The target is a bacterial DUF3303 domain-containing protein: MKHMIEWAFSSDTYERGMKQFLETGGPDPEGVKTIGRWHAPGSKYGFHLVEADPVDVTKLTAQWASLVDVTITPVIDDEEAKKGLSATF

The starting binder is a nanobody: QVQLQESGGGLVQPGGSLRLSCAASGRTSDIIVESWFRQAPGKEREFVAVADWKKNKIFYADSVQGRFTVSRDDAKNTVYLQMNSLKPEDTAVYYCAILLKLPDGTERLYWGQGTQVTVSS

Structure prediction before any mutation:
Amino acid sequence: MKHMIEWAFSSDTYERGMKQFLETGGPDPEGVKTIGRWHAPGSKYGFHLVEADPVDVTKLTAQWASLVDVTITPVIDDEEAKKGLSATF
Amino acid sequence: QVQLQESGGGLVQPGGSLRLSCAASGRTSDIIVESWFRQAPGKEREFVAVADWKKNKIFYADSVQGRFTVSRDDAKNTVYLQMNSLKPEDTAVYYCAILLKLPDGTERLYWGQGTQVTVSS
């Protein structure tokens, strides 16, 4: 299942979070496959698209929980959407 | 809109046992996973256990596998962490967390306040 993670630093966490990103590269934990990661210019917020089960999404977001607020949205691509919609229409 | 409250922490000798509780209140109808994390002083928060009860998928960190067991009581909206064969390295603040599906279709991770576990002679 694909999840779009919207992440945001607060003013209190931004500098620490950027240092952690620069040091670690934000690696994928086991069970998480990054499809893409995007930063708004300045990296105060951004978007991270992953393929993972909810268990593994939880592990990923918890690694950053002291630094970022996240909102997670289940998403599908065009081919997945066409497949579901073709069953209805 | 969800509050999580951990309890059951305390001081215990090595080899001892504790049972932590995490009571959820507020809107809890669409819990996706329930989980436990811990944070020792000066360290990053680390994964302990996570459960997707609907898919019967339960995972533990290697460091606690075989010693810790997660369970729940649906009637009380409470998840438990049974900790056996405790070691000094298990000393930490323990947090429960839930991944909750919201009415707008988004998902959000909610955290409890934490409960201290100290394993010492």
């Amino acid at each position: 299942m694909k999840h779009m993670i919207e992440w945001a630093f607060s003013s209190d966490t931004y500098e620490r979070g950027m240092k952690q990103f620069l040091e670690t590269g934000g690696p994928d934990p086991e069970g998480v496959k990054t499809i893409g990661r995007w930063h708004a210019p300045g990296s105060k917020y951004g978007f991270h698209l992953v393929e993972a089960d909810p268990v593994d999404v939880t592990k990923l977001t918890a690694q950053w929980a002291s630094l970022v607020d996240v909102t997670i949205t289940p998403v599908i691509d065009d081919e997945e959407a066409k497949k579901g919609l073709s069953a209805t229409f | 809109q969800v509050q999580l409250q951990e309890s059951g922490g305390g001081l215990v000798q090595p080899g001892g046992s504790l049972r932590l509780s995490c009571a959820a209140s507020g809107r809890t109808s669409d819990i996706i996973v329930e989980s436990w994390f811990r944070q020792a002083p000066g360290k990053e928060r680390e994964f302990v256990a996570v459960a997707d009860w609907k898919k019967n998928k339960i995972f533990y960190a290697d460091s606690v596998q075989g010693r810790f067991t997660v369970s729940r009581d649906d009637a009380k909206n409470t998840v438990y962490l049974q900790m056996n064969s405790l070691k000094p390295e298990d000393t930490a603040v323990y947090y429960c967390a839930i991944l909750l599906k919201l009415p707008d279709g988004t998902e959000r991770l909610y955290w409890g306040q934490g409960t201290q576990v100290t394993v010492s002679s």

The site centres on a target helix, around Pro54 to Ala62, and a strand running from Asp69 to Pro74. Initially, the nanobody's CDR1, CDR2 and framework lie against the helix, while CDR3 pairs with the strand. Residues are numbered sequentially along each chain, not by an antibody scheme.

All structures and binding effects here are computed, and none has been checked by experiment. Each round alters the template, meaning the best design so far, and is judged against it.

Problem 1. What do Asp30→Gly in CDR1 and Glu107→Gln in CDR3 do together?

Solution. Predicted binding is essentially unchanged, and the template stays. Position 30 makes no lasting contact in either form. Gln107, like glutamate, forms a backbone-to-backbone hydrogen bond with target Ile72 and rests against Ile72 and Pro74, so the negative charge seems dispensable.

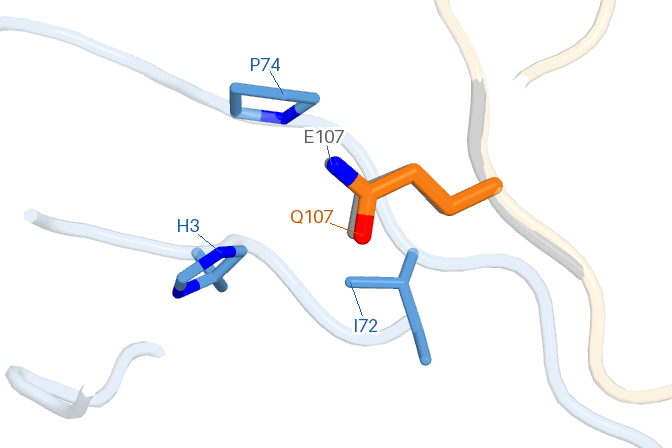
Glu107→Gln is shown with the old side chain gray, the new one orange, and target His3, Ile72 and Pro74 blue. Here and below, any dashes link polar atoms that lie close in one sampled model; the text counts only contacts that most of the models share.

Problem 2. How does Glu107→Leu fare?

Solution. The modelled interaction gets much stronger, and this variant becomes the template. Leucine keeps the backbone bond and the same target partners, Ile72 and Pro74. Both are nonpolar, so they probably suit a hydrocarbon side chain better than glutamate or glutamine. Elsewhere, binder Val50 now reaches target Lys59, and binder Leu109 reaches target Ala62.

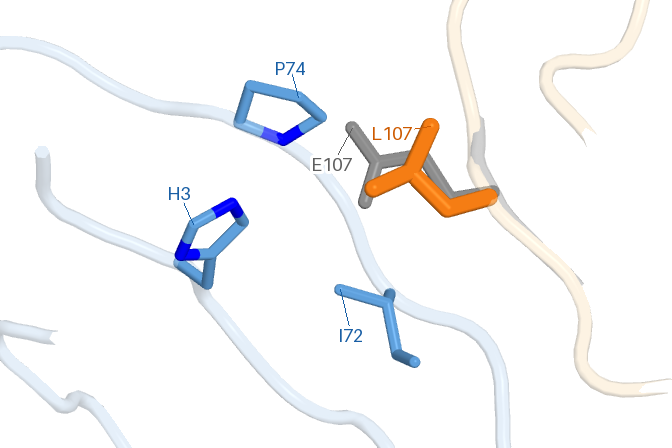
Glu107→Leu appears beside target His3, Ile72 and Pro74.

Problem 3. What follows from Asn56→Gly in CDR2?

Solution. The substitution is predicted to be tolerated, but brings no clear gain and is not kept. Neither residue steadily touches the target.

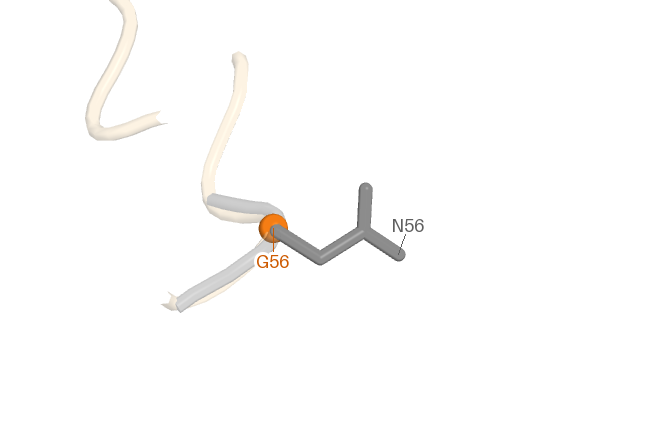
Asn56→Gly has no target residue near enough to draw.

Problem 4. What is the effect of Thr106→Phe in CDR3?

Solution. Predicted affinity decreases sharply, so threonine stays. It lies against Thr71 on the target strand, whereas the phenylalanine variant cannot be placed reliably on the target. A bulky ring may not fit where the two backbones draw together.

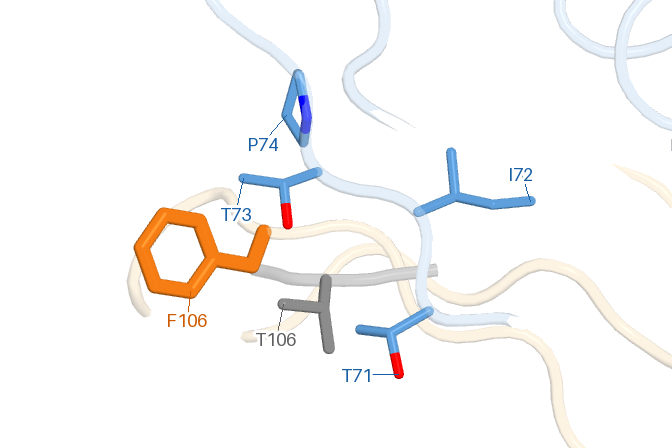
Thr106→Phe is drawn with target Thr71, Ile72, Thr73 and Pro74.

Problem 5. What happens with Glu34→Asp in CDR1 plus Leu109→Tyr in CDR3?

Solution. Predicted binding is improved, and both substitutions enter the template. Position 34 has no stable contact before or after. Leu109 touches target Ala62, whereas Tyr109 hydrogen-bonds to target Thr58 and Thr61 and nestles against those threonines, Val70 and Ile72. A ring tipped with a hydroxyl suits this partly polar surface between helix and strand, although this round cannot separate the two substitutions.

The framework contacts also shift. Binder Glu44 gains a salt bridge to target Arg16, binder Phe37 trades target Thr58 for Ala65, and binder Phe47 trades target Lys59 for Ala62. In CDR2, Val50 also loses target Lys59.

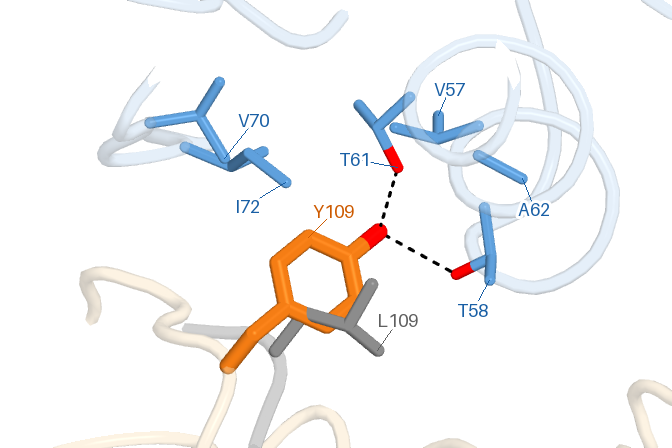
Leu109→Tyr is shown among target Thr58, Thr61, Ala62, Val70 and Ile72.

Problem 6. How does the design respond to Val50→Thr in CDR2 with Tyr109→Ile?

Solution. The modelled interaction gets much weaker, and the pair is dropped. Of tyrosine's partners, Ile109 retains only target Thr58, and it makes neither hydrogen bond. Thr50 keeps valine's contact with target Val55 but loses Thr58. Binder Glu44 also loses its links to target Arg16 and Ser66. New contacts from binder Phe37, Phe47 and Leu99 apparently do not compensate, and either substitution may contribute to the decline.

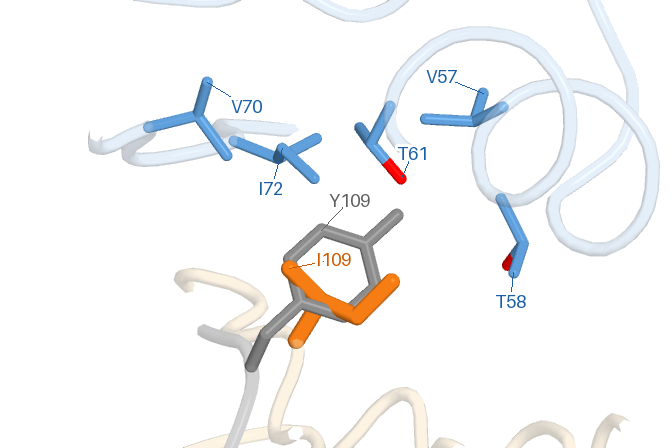
Tyr109→Ile appears with target Thr58, Thr61, Val70 and Ile72.

Problem 7. What comes of Asp52→Met and Phe59→Trp, both in CDR2?

Solution. The pair is predicted to be very damaging and is discarded. In the template, Asp52 only grazes target Val55, while Phe59 lies against target Val55 and Lys59. The variant has no dependable binding arrangement. The larger ring might crowd the helix, but methionine's part is unknown.

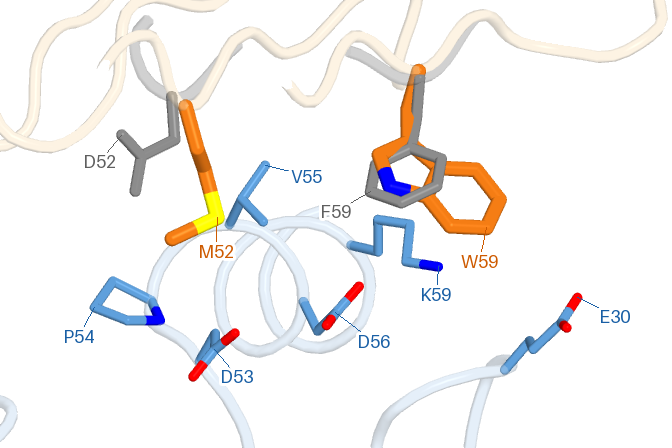
Phe59→Trp and Asp52→Met are overlaid on the template's pose near target Asp53, Val55, Asp56 and Lys59.

Problem 8. What does Lys55→Ser do in CDR2?

Solution. Predicted binding is greatly reduced, so lysine remains. In the template it forms a salt bridge with target Asp53, while the short, neutral serine makes no persistent contact. Losing that charge pair is the likely cause.

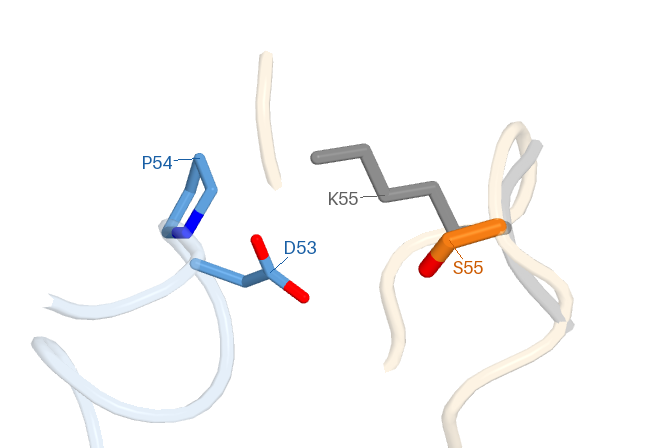
Lys55→Ser is drawn beside target Asp53 and Pro54.

Problem 9. How does Val33→Phe in CDR1 fare alongside Phe59→Trp?

Solution. Predicted affinity decreases steeply, and neither is adopted. Val33 fits against target Pro54, Val55 and Thr58, and binder Phe59 covers target Val55 and Lys59. With both enlarged, no trustworthy complex emerges, perhaps for lack of room. Trp59 is shared with round 7, but neither round tests it alone.

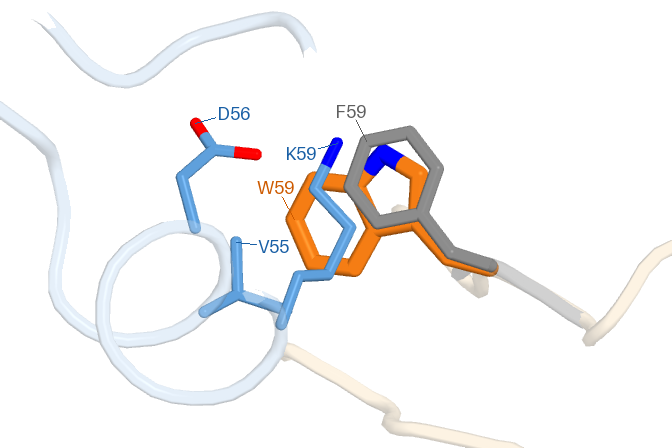
Phe59→Trp is overlaid on the template's pose beside target Val55, Asp56 and Lys59.

Problem 10. What results from Tyr109→Trp?

Solution. The modelled interaction becomes far weaker, and tyrosine is retained. The variant's placement is too uncertain to assign contacts. Tryptophan is larger and lacks the hydroxyl that tyrosine can offer target Thr58 and Thr61, which suggests that an aromatic ring alone is not enough.

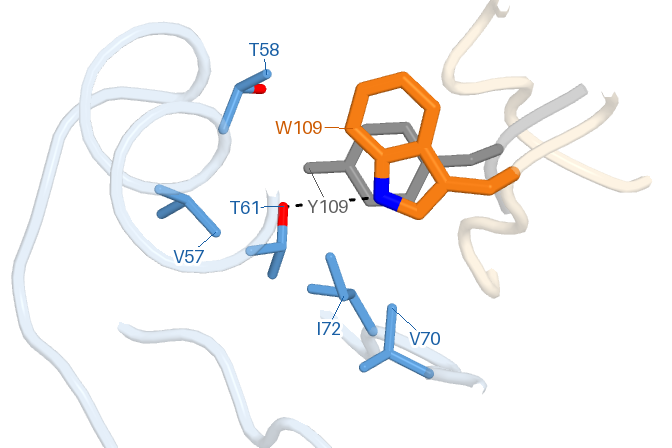
Tyr109→Trp is shown with target Thr58, Thr61, Val70 and Ile72.

Problem 11. What is the effect of Arg108→Lys in CDR3?

Solution. Predicted affinity holds about level, and the template keeps arginine. Both residues touch and hydrogen-bond to target Thr71. Lysine adds a hydrogen bond to the backbone of target Val70 without evident benefit, so either long, basic side chain seems to serve.

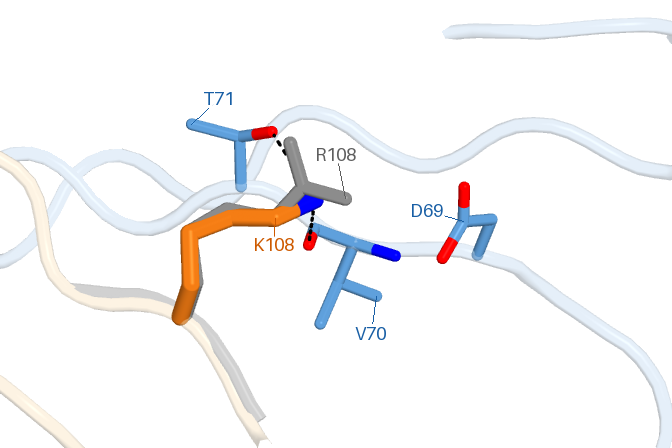
Arg108→Lys appears next to target Asp69, Val70 and Thr71.

Problem 12. What happens with Leu99→Trp in CDR3?

Solution. This substitution is predicted to be highly damaging and is left out. Leucine only brushes target Pro54, Thr58 and Ile72, yet the tryptophan variant finds no convincing fit. Light contact may not mean there is space for a double ring.

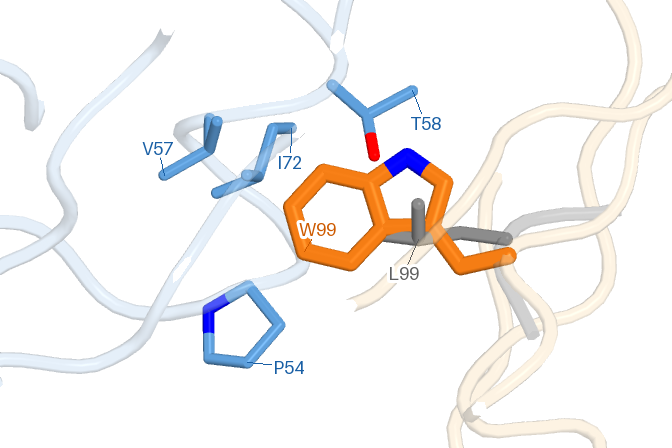
Leu99→Trp is drawn among target Pro54, Val57, Thr58 and Ile72.

Problem 13. How does the design respond to Leu107→Pro?

Solution. Predicted binding is severely reduced, so leucine stays. Leu107 meets target Ile72 through both packing and a backbone hydrogen bond, whereas the proline variant cannot be positioned with confidence. Although nonpolar, proline lacks a backbone NH and restricts the chain's shape, which probably disrupts the strand pairing.

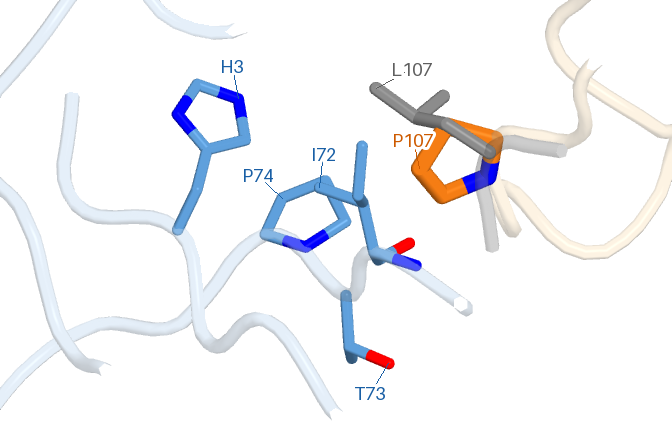
Leu107→Pro is overlaid on the template's pose with target His3, Ile72, Thr73 and Pro74.

Problem 14. What do Leu100→Tyr and Leu102→Arg do in CDR3?

Solution. Predicted affinity increases, and both substitutions join the template. Neither position steadily touches the target before or after, so the contacts do not explain the gain, and neither substitution can be credited alone.

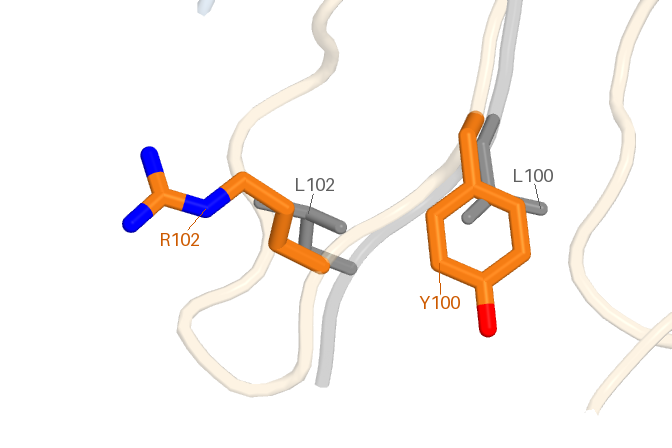
Leu100→Tyr and Leu102→Arg have no target residue close enough to draw.

Problem 15. What follows from Ile32→Val in CDR1 with Lys101→Arg in CDR3?

Solution. The pair is predicted to be tolerated, with no real change, and the template stands. Valine, one carbon smaller, preserves isoleucine's contact with target Pro54. Neither residue at position 101 engages the target consistently.

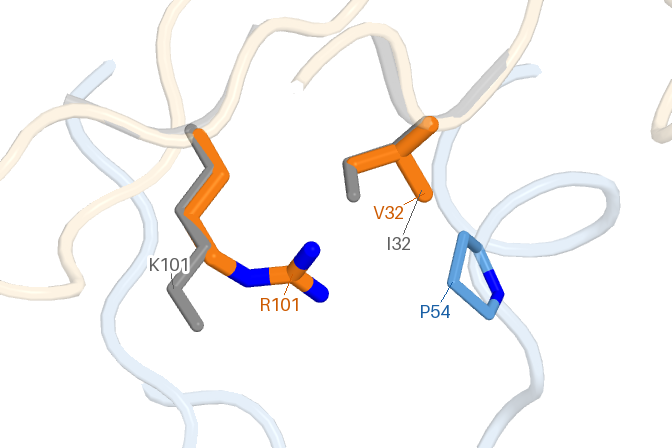
Ile32→Val and Lys101→Arg are shown with target Pro54.

Problem 16. How do Leu99→Arg and Tyr109→Leu fare together?

Solution. The modelled interaction gets much weaker, and the pair is rejected. No reliable arrangement is found for the variant. Leu109 cannot reproduce tyrosine's side-chain hydrogen bonding, and Arg99 would bring bulk and charge toward target Pro54, Thr58 and Ile72. Earlier templates dock with Leu109, which casts suspicion on arginine without isolating its effect.

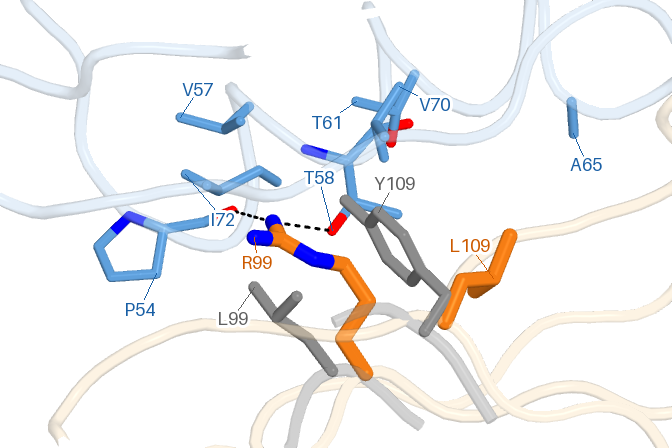
Tyr109→Leu and Leu99→Arg appear with target Pro54, Thr58, Thr61, Val70 and Ile72.

The best design overall is the template from round 14, whose predicted binding is greatly improved over the start and whose interface is modelled with confidence. It carries Glu34→Asp, Leu100→Tyr, Leu102→Arg, Glu107→Leu and Leu109→Tyr.

Its sequence is: QVQLQESGGGLVQPGGSLRLSCAASGRTSDIIVDSWFRQAPGKEREFVAVADWKKNKIFYADSVQGRFTVSRDDAKNTVYLQMNSLKPEDTAVYYCAILYKRPDGTLRYYWGQGTQVTVSS

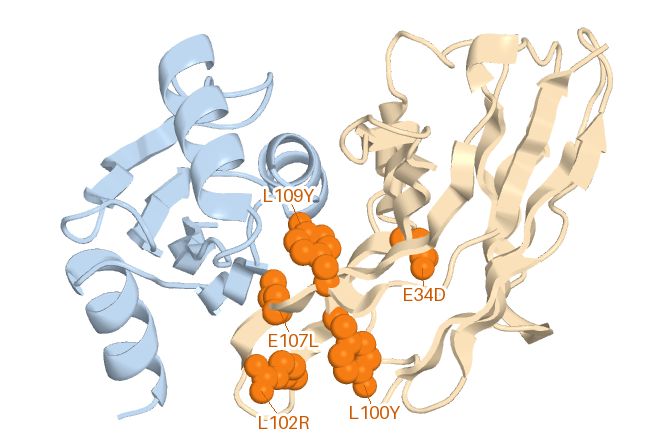
The whole final complex is shown with the target pale blue, the binder pale orange and the side chains that differ from the start as orange spheres.

Along the target strand, the predictions favor leucine at binder position 107, combining nonpolar contact with target Ile72 and Pro74 with a backbone free to hydrogen-bond. They favor threonine over phenylalanine at 106 and accept arginine or lysine at 108. Between helix and strand they prefer Tyr109, which offers both a ring for packing and hydrogen bonds to target Thr58 and Thr61.

Along the helix, the favored design sets binder Ile32 (or valine), Val33, Val50 and Phe59 against target Pro54, Val55, Thr58 and Lys59, while framework Phe37, Phe47 and Trp111 cover target Ala62 and Ala65. Charge pairs flank this surface: binder Lys55 and Lys57 meet target Asp53, and binder Glu44 meets target Arg16. Binder Tyr100 and Arg102 are favored as a pair, for reasons the contacts leave open.

The predictions disfavor proline at binder position 107, loss of the lysine at 55, and oversized rings at 99, 106 or 109. Enlarging positions 33 and 59, or replacing Tyr109 with an aliphatic residue, also looks unfavorable, though that evidence comes only from paired substitutions.